Editing an antibody Fv against ADP-ribosylation factor-like protein 3

The starting design was an antibody Fv that sat against a strand of ADP-ribosylation factor-like protein 3 and the neighbouring helices and loops. All structures and binding effects described here were computed, and none were measured.

Target: MGLLSILRKLKSAPDQEVRILLLGLDNAGKTTLLKQLASEDISHITPTQGFNIKSVQSQGFKLNVWDIGGQRKIRPYWRNYFENTDILIYVIDSADRKRFEETGQELAELLEEEKLSCVPVLIFANKQDLLTAAPASEIAEGLNLHTIRDRFWQIQSCSALTGEGVQDGMNWVCKNVSAKKK

Starting design: VH: EVQLVESGGGLVQPGGSLRLSCVASGLTISNYGMSWVRQAPGKGLEWVSAITAGGEFTYYSDSVKGRFTISRDSSMNTLYLQMDSLRVEDTAVYFCARGLYDSSVISNQSEFIFAYWGQGTLVTVSS VL: QSVVTQPPSVSAAPGQKVTISCSGGSFNKRGRYVSWYQQLPGTAPKLLIYDDDDRPSGIPDRFSGSKSGTSATLDITGLQTGDEADYYCGTVVLKDLSLVFGGGTKLTVL

Predicted structure:
Amino acid sequence: MGLLSILRKLKSAPDQEVRILLLGLDNAGKTTLLKQLASEDISHITPTQGFNIKSVQSQGFKLNVWDIGGQRKIRPYWRNYFENTDILIYVIDSADRKRFEETGQELAELLEEEKLSCVPVLIFANKQDLLTAAPASEIAEGLNLHTIRDRFWQIQSCSALTGEGVQDGMNWVCKNVSAKKK
Amino acid sequence: EVQLVESGGGLVQPGGSLRLSCVASGLTISNYGMSWVRQAPGKGLEWVSAITAGGEFTYYSDSVKGRFTISRDSSMNTLYLQMDSLRVEDTAVYFCARGLYDSSVISNQSEFIFAYWGQGTLVTVSS
Amino acid sequence: QSVVTQPPSVSAAPGQKVTISCSGGSFNKRGRYVSWYQQLPGTAPKLLIYDDDDRPSGIPDRFSGSKSGTSATLDITGLQTGDEADYYCGTVVLKDLSLVFGGGTKLTVL
């Protein structure tokens, strides 16, 4: 049973769709995490035109996934995917310290986006199965997460490879989509 | 099991200082967010201060900001509250509290869920 | 500035149900932020409910929480004389990065 099935049980209202962004640098583990979230073969993984964006849609939710960074001139086109987002999931390779500054800058810019205003953010400190992985506390400090006052956030240690910590992160997601804007 | 023991309370004059200690057993204090919560005699609970699991960030209620300092010593497994410029309204039982989640989960929400509490130490500020 | 309001007292007979409310403009629009604590006479508080409706290990299911809009409730069924205590709700205030408790509700079991 896929972890996204938890989201299908959040609301019985048929006119509501939970819209999730799953973002991070390339090689952060987003594809592996997507497999954990959707443990079954999802028949509607749709590449979007020219943006390397993967869309997964199922009953009650829509997930948009892409690599952040390196494509600065197409950022204005991303705003359509930010619209009406319920949760941002941001994935970090905890063992790739060389890119912590880069991923921190990309996350900071995302949190400044008008269309993502007040959207709760779950940060997966991924690849904790690696001995060289930085602990979540070190990443939280480096990203200045404790200065964030305009939204709820959580940083969750996990391994998308082993599944450890992923369900806890998705439980947080479920708890944080209960208050809808209309 | 988990035990939190506060000490350092006592009688002090307004303007004075005290340092509270909370010694932990059955847990490693640096793996958890920790808080001080106080209760004036006959009154309700008031959150005072918190420190994150890594110790990187500290938080204070407006009523104590600038006068109190939370800290910890991981080698002694002890949480501290340095209280300066004490006022009569600081009179309370001070509780040490441990956050629910360990450092594998850090958030600006869950660090304020107090799963374990000490028995408290009384601070009386009176002339 | 954030105020969280609870009734100052409630009472009910053993075996009955009681509902304790917690309300205020401090509740955030997104997500889950209410915890409940029990304080037996002369003791430290004890966590009963977190994240609006979750129970930590060891808390019986006759204690239940819920939230709707800007109001949260704690329900206690099958009241026992040992439930006589003060009950506090608490919520996070993001703007201040702080926690606010309600004023407390004294439960008397008659």
């Amino acid at each position: 049973m896929g972890l996204l099935s938890i989201l299908r049980k959040l609301k019985s209202a048929p006119d509501q769709e939970v819209r999730i962004l799953l973002l991070g640098l390339d090689n952060a583990g987003k594809t592996t995490l997507l497999k954990q979230l959707a443990s079954e073969d999802i028949s509607h993984i749709t590449p979007t035109q020219g943006f390397n964006i993967k869309s997964v849609q199922s009953q009650g939710f829509k997930l948009n996934v892409w690599d952040i960074g390196g494509q600065r001139k197409i950022r204005p086109y991303w705003r359509n995917y930010f619209e009406n987002t319920d949760i941002l999931i941001y994935v970090i390779d905890s063992a790739d310290r060389k890119r912590f500054e880069e991923t921190g800058q990309e996350l900071a810019e995302l949190l400044e986006e008008e269309k993502l205003s007040c959207v709760p953010v779950l940060i997966f400190a991924n690849k904790q199965d690696l001995l060289t992985a930085a602990p979540a506390s070190e990443i939280a400090e480096g990203l200045n997460l404790h200065t964030i006052r305009d939204r709820f956030w959580q940083i969750q240690s996990c391994s998308a490879l082993t599944g450890e910590g992923v369900q806890d992160g998705m439980n947080w997601v479920c708890k944080n989509v209960s208050a809808k804007k209309k | 099991e988990v035990q939190l023991v506060e000490s350092g309370g006592g009688l002090v004059q307004p303007g004075g200082s005290l340092r509270l200690s909370c010694v932990a057993s059955g847990l490693t204090i640096s793996n958890y967010g920790m808080s001080w919560v106080r209760q004036a005699p006959g009154k309700g609970l008031e959150w005072v201060s918190a420190i994150t699991a890594g110790g990187e960030f500290t938080y204070y209620s407006d009523s104590v900001k600038g006068r109190f300092t939370i800290s910890r010593d991981s080698s002694m497994n002890t949480l501290y509250l340095q209280m300066d410029s004490l006022r009569v309204e600081d009179t309370a039982v001070y509780f040490c509290a441990r956050g629910l989640y360990d450092s594998s989960v850090i958030s600006n929400q869950s660090e304020f869920i107090f799963a374990y509490w000490g028995q408290g130490t009384l601070v009386t500020v009176s002339s | 500035q954030s105020v969280v309001t609870q009734p100052p007292s409630v009472s009910a007979a053993p075996g009955q149900k009681v509902t304790i409310s917690c309300s205020g403009g401090s509740f955030n629009k997104r997500g889950r932020y209410v915890s409940w604590y029990q304080q037996l006479p002369g003791t430290a508080p004890k966590l009963l409910i977190y994240d609006d409706d979750d129970r930590p290990s060891g808390i019986p299911d006759r204690f239940s929480g819920s939230k709707s809009g800007t109001s949260a409730t704690l329900d206690i069924t099958g009241l026992q004389t040992g439930d006589e205590a003060d009950y506090y709700c608490g919520t996070v205030v993001l703007k201040d990065l702080s926690l606010v408790f309600g004023g407390g509700t004294k439960l008397t079991v008659l």

H: and L: mark the binder's heavy and light chains, numbered sequentially, and unprefixed residues belong to the target. CDR-H3 ran along the strand from Trp153 to Ser157, making backbone hydrogen bonds. CDR-H2 covered Glu141 and His146, CDR-L1 and CDR-L3 gathered around Phe152, and CDR-L2 met Lys175. Each variant was built on, and compared with, the best design so far, the incumbent.

1. The first variant combined H:V105F in CDR-H3 with L:D53Y in CDR-L2. H:Val105 had rested against Gln154, and L:Asp53 had formed a salt bridge with Lys175. Predicted binding was greatly reduced. The phenylalanine reached both Gln154 and Gln156, but the tyrosine found no lasting partner. Losing the charge pair was a plausible cause, although the bulkier H:Phe105 may have shared responsibility.

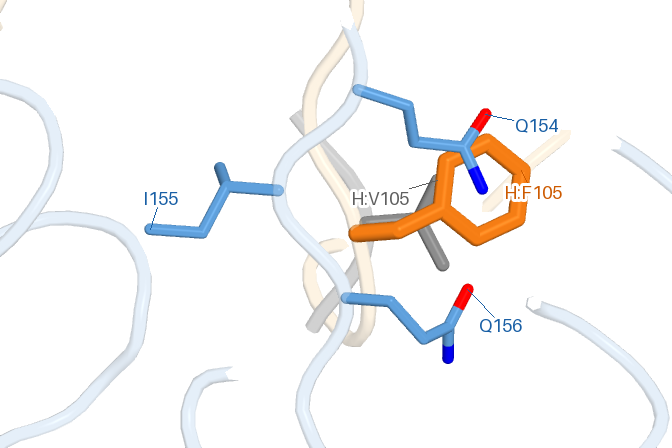
H:V105F near Gln154, Ile155 and Gln156, with the old side chain gray, the new one orange and target residues blue. Throughout, dashed lines are the polar contacts of just the one model drawn; the text follows the consensus of the predictions, so the two can differ.

2. H:N108P replaced a CDR-H3 asparagine that touched Phe152 and Trp153, hydrogen-bonded to the backbones of Arg151 and Trp153, and paired its own backbone with Trp153. This edit was predicted to weaken binding severely. Proline kept only a contact with Trp153, and H:Gln109 lost Phe152. With neither a backbone NH nor a side-chain amide, proline probably could not hold the loop against the strand.

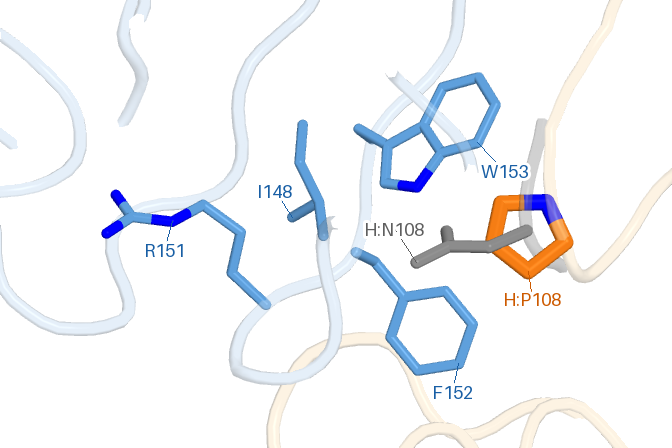
H:N108P beside Ile148, Arg151, Phe152 and Trp153.

3. Next came H:F57G in CDR-H2 and L:L97K in CDR-L3. H:Phe57 had lain across Glu141 and His146, and L:Leu97 against Arg149. The variant was expected to be a weaker binder. Glycine made no steady contact, while lysine stayed on Arg149 and added a hydrogen bond to the His146 backbone. Removing the aromatic surface may have cost more than that bond returned, though a positive charge beside Arg149 could also have hurt.

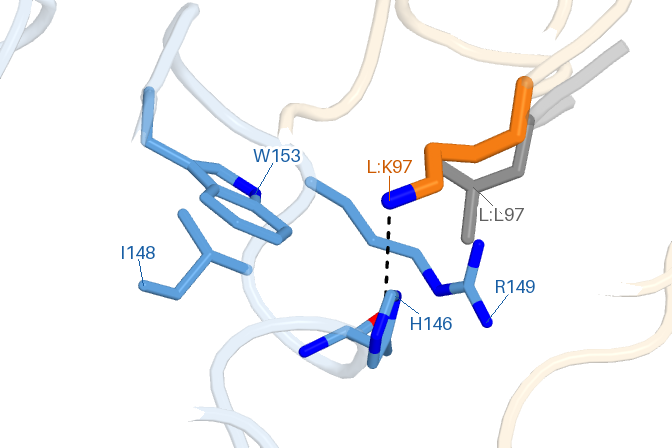
L:L97K among His146, Ile148, Arg149 and Trp153.

4. H:S103W enlarged a CDR-H3 residue that only grazed Ala136, while L:Y33L removed a CDR-L1 ring that leaned on Phe152. Predicted binding was essentially unchanged, and the starting design remained the incumbent. Tryptophan settled against Pro135, and leucine merely brushed Lys175. A gain may have offset a loss, or neither edit mattered much.

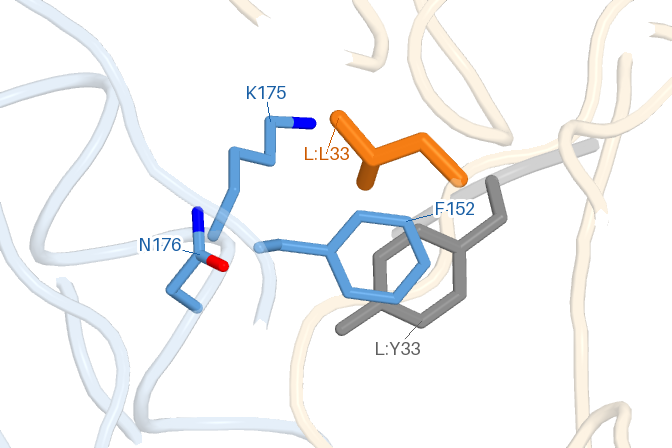
L:Y33L near Phe152, Lys175 and Asn176.

5. H:G33S altered a CDR-H1 position with no stable target contact, and L:R32L replaced a CDR-L1 arginine lying against Lys175. Together they were predicted to strengthen binding, and this variant became the incumbent. L:Leu32 met Phe152, and H:Glu111 gained a hydrogen bond to His146, though H:Ser33 itself stayed out of contact. Trading a like-charge neighbour for a hydrophobic contact made chemical sense, but the serine could have helped indirectly, and the edits were never separated.

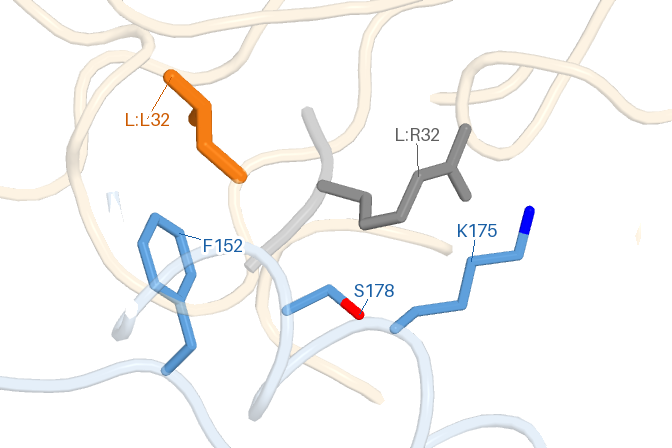
L:R32L with Phe152, Lys175 and Ser178.

6. L:G31A added a methyl group in CDR-L1, where glycine had skimmed Phe152, Asn176 and Ala179. Predicted binding improved, so the edit was carried forward. Alanine made only a glancing contact with Lys182. Nearby, L:Tyr33 moved from Lys175 to Phe152, and L:Leu32 left Phe152. These contacts did not clearly explain the gain; alanine may have restricted the loop to a more suitable shape.

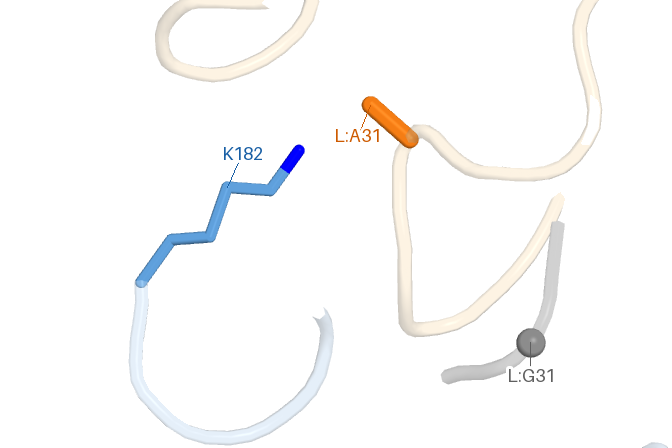
L:G31A near Lys182, with the old binder laid onto the new pose.

7. H:E56P removed a CDR-H2 glutamate that sat against Glu141, close to its negative charge. The edit left predicted binding about the same and was not kept. Proline still touched Glu141. The repulsion may have been mild to begin with, or any relief was offset by proline's constraint on the backbone.

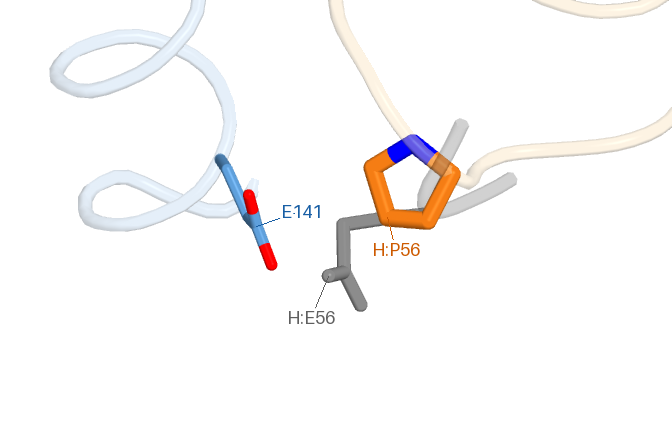
H:E56P beside Glu141.

8. H:I106V trimmed a CDR-H3 side chain nestled among Ser137, Trp153 and Ile155, at a position whose backbone paired with Ile155. The result was expected to be a stronger binder and became the incumbent. Valine kept all those contacts, and H:Ser103 gained a backbone hydrogen bond with Ala136, while L:Arg30 lost Pro120. The smaller side chain may have let the loop sit closer while retaining the beta-branching that suits an extended backbone.

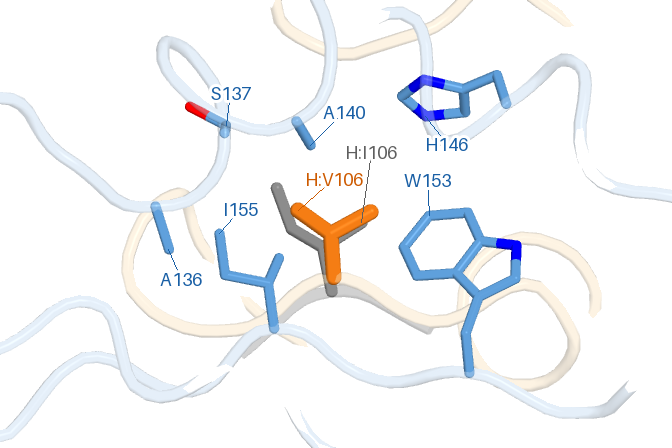
H:I106V among Ala136, Ser137, Ala140, His146, Trp153 and Ile155.

9. L:Y33S took away a tyrosine that, in this incumbent, touched Phe152 and Lys175 and hydrogen-bonded to Asn176. No clear change in binding was predicted, and the incumbent stayed. Serine had no regular partner, while H:Val106 picked up Ala140. Despite its contacts, the tyrosine apparently contributed little on balance.

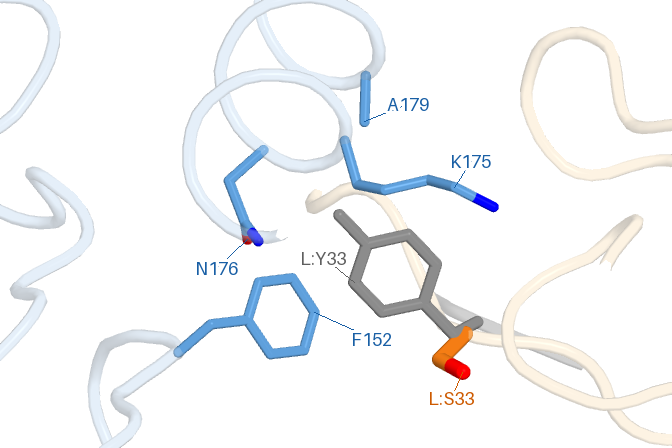
L:Y33S facing Phe152, Lys175, Asn176 and Ala179.

10. H:T52S removed a methyl group from a CDR-H2 threonine that hydrogen-bonded to Glu141 and touched His146. Predicted binding held level, and the edit was set aside. Serine preserved both interactions, although H:Gln109 lost Phe152. The methyl seemed dispensable with the hydroxyl still in place.

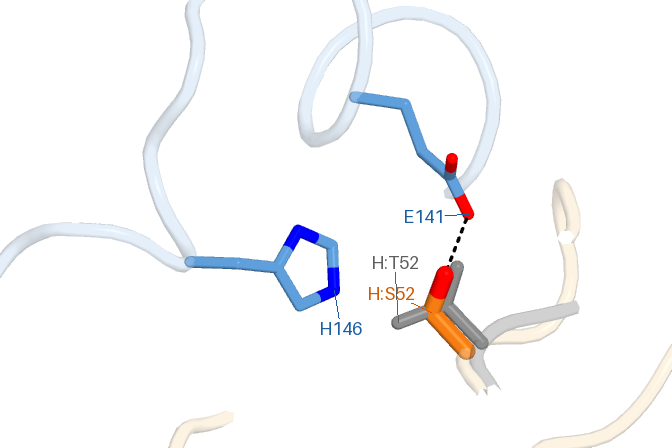
H:T52S with Glu141 and His146.

11. H:A53P in CDR-H2 came with H:S104N in CDR-H3. The alanine had lightly touched Ser137 and Glu141, and the serine had bonded to Ser157 through its backbone. This variant was expected to bind about as well as the incumbent and was not adopted. Proline pressed against Ser137, and asparagine kept the Ser157 bonds while adding some packing there. Because those bonds came from the main chain, they probably depended little on the side chain.

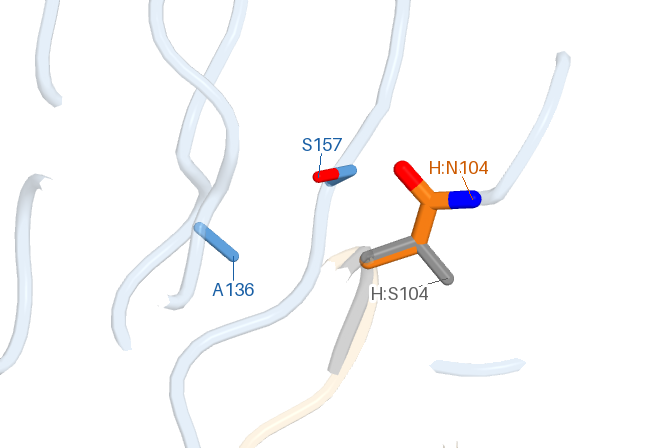
H:S104N near Ala136 and Ser157.

12. H:S103T changed a serine whose backbone now bonded with Ala136 and Ser137. Predicted binding was unchanged, so serine stayed. Threonine retained both bonds and added a contact with Ser137. The position seemed to have room for extra bulk without rewarding it, consistent with the tryptophan in variant 4.

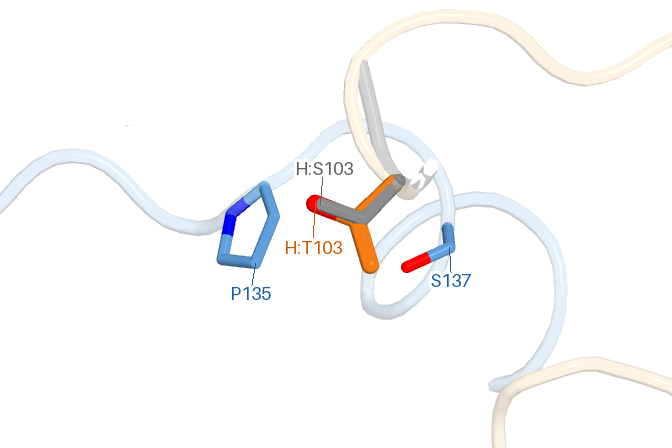
H:S103T beside Pro135 and Ser137.

13. H:V106L returned to the valine lodged among Ser137, Trp153 and Ile155. It was predicted to weaken binding sharply. Leucine kept those contacts and the Ile155 backbone bond, and also reached Ala136. However, H:Ser103 lost its bond with Ala136, H:Thr52 its bond to Glu141, and H:Phe57 its contact with Thr147. Leucine is as large as isoleucine but branches farther out, so its shape probably nudged the surrounding loops out of position.

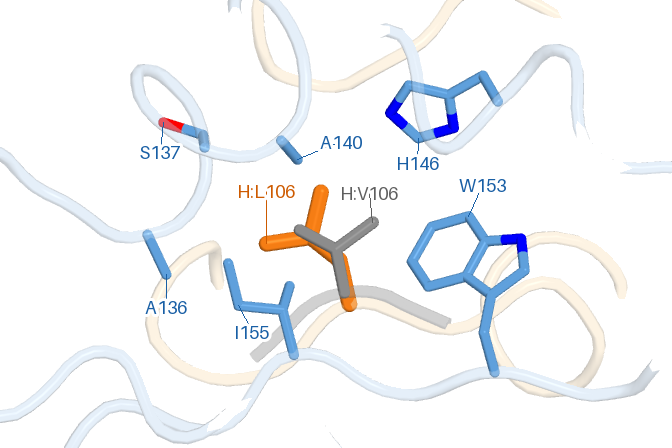
H:V106L among Ala136, Ser137, Ala140, His146, Trp153 and Ile155.

14. H:T52L replaced the threonine that bonded to Glu141 and touched His146, and L:R30N replaced a CDR-L1 arginine resting on Cys118. Predicted binding fell a long way. Leucine kept only His146, and asparagine shifted to Phe152. H:Glu111 lost its bond to His146 and H:Phe57 left Thr147, while new contacts elsewhere included a backbone bond from H:Gly55 to Glu141. A bulky nonpolar group beside a carboxylate was a likely liability, but the loss of the arginine could not be excluded as a cause.

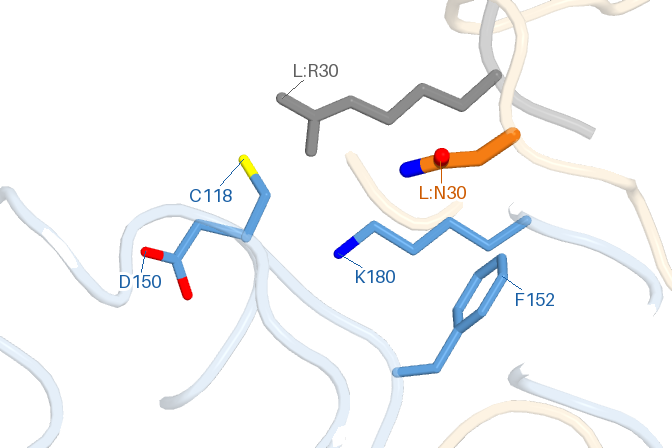
L:R30N with Cys118, Asp150, Phe152 and Lys180.

15. H:Q109L put a hydrophobic side chain in place of the CDR-H3 glutamine lying against Phe152. The edit made no appreciable difference to predicted binding and was not retained. Leucine touched the same ring, suggesting that glutamine's methylene groups already supplied what packing was available.

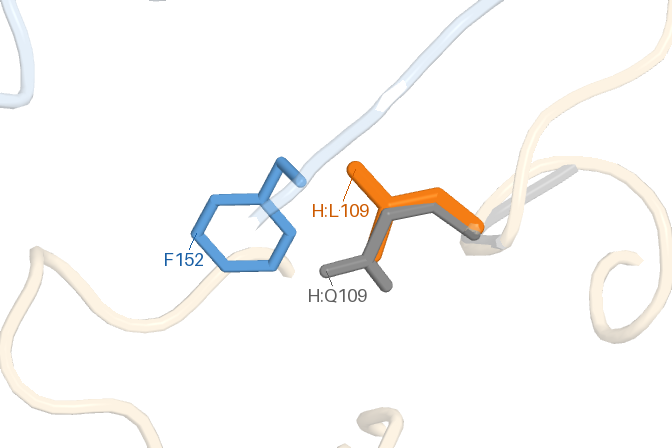
H:Q109L against Phe152.

16. L:Y33A removed the tyrosine contacting Phe152, Lys175 and Asn176, and L:D96A removed a CDR-L3 aspartate at the fringe of Arg149. Predicted binding was again much the same, leaving the incumbent in place. Neither alanine held a target contact. This agreed with the serine result at L:Tyr33 and suggested that L:Asp96 was also peripheral.

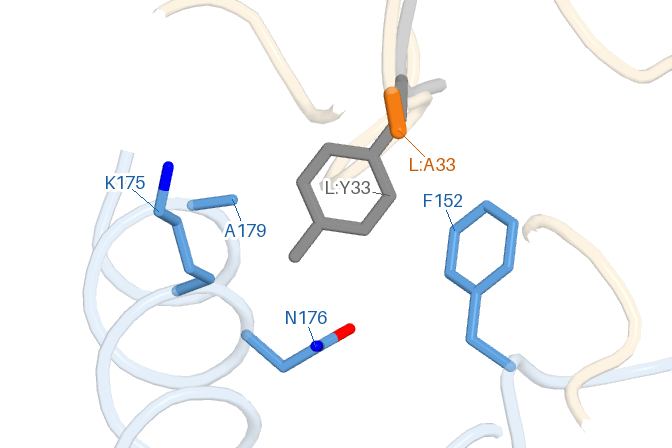
L:Y33A facing Phe152, Lys175, Asn176 and Ala179.

17. H:V106I restored isoleucine at the site among Ser137, Trp153 and Ile155, while L:Y33F removed the hydroxyl from the ring that touched Phe152 and Lys175 and bonded to Asn176. The variant was expected to bind comparably and was not kept. Isoleucine held valine's contacts, and phenylalanine lay against Phe152, Lys175, Asn176 and Ala179. H:Thr52, H:Gly54 and H:Glu56 lost their hydrogen bonds to Glu141, so those bonds seemed not to be essential. Phenylalanine may have offset the return to isoleucine, or valine's advantage may have depended on context.

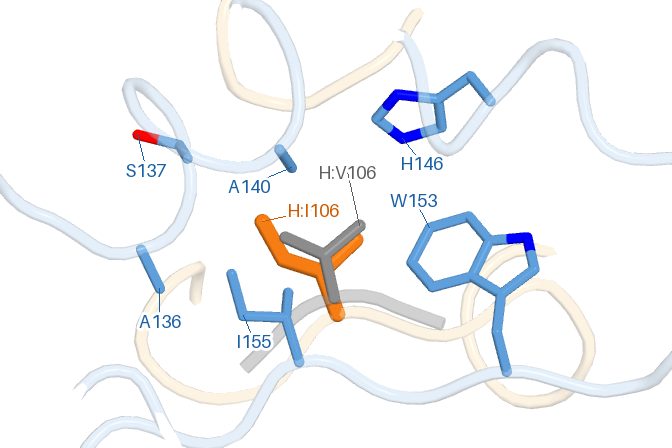
H:V106I among Ala136, Ser137, Ala140, His146, Trp153 and Ile155.

The best design was therefore variant 8, carrying H:G33S, H:I106V, L:G31A and L:R32L. Its interface was modelled with confidence, and its predicted binding was greatly improved over the start.

Final design: VH: EVQLVESGGGLVQPGGSLRLSCVASGLTISNYSMSWVRQAPGKGLEWVSAITAGGEFTYYSDSVKGRFTISRDSSMNTLYLQMDSLRVEDTAVYFCARGLYDSSVVSNQSEFIFAYWGQGTLVTVSS VL: QSVVTQPPSVSAAPGQKVTISCSGGSFNKRALYVSWYQQLPGTAPKLLIYDDDDRPSGIPDRFSGSKSGTSATLDITGLQTGDEADYYCGTVVLKDLSLVFGGGTKLTVL

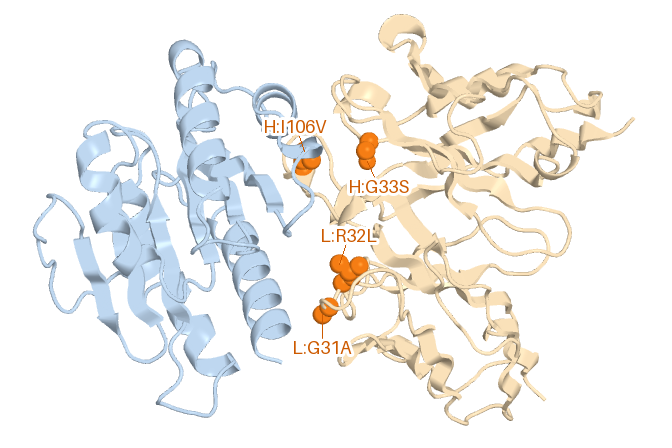
The whole final complex, with the target pale blue, the binder pale orange and side chains that differ from the start as orange spheres.

The predictions favored a binder whose CDR-H3 paired with the target's backbone at Trp153, Ile155 and Ser157. The clearest preferences were asparagine over proline at H:108 and a compact, beta-branched side chain at H:106, where valine did best, isoleucine was tolerated and leucine was strongly disfavored. In CDR-L1, they favored alanine over glycine at L:31 and, in combination with H:Ser33, leucine in place of the arginine beside Lys175.

Paired edits gave less certain support for keeping an aromatic ring at H:57 over Glu141 and His146, a small hydroxyl-bearing residue at H:52, and an acid at L:53 facing Lys175. The same caution applied to keeping H:Val105, L:Arg30 and L:Leu97. The substitutions tried at H:56, H:103, H:104, H:109 and L:33 offered little either way. Overall, the predictions favored preserving the strand pairing and the close fit around it, and avoiding extra contacts that came at the price of displacing the loops.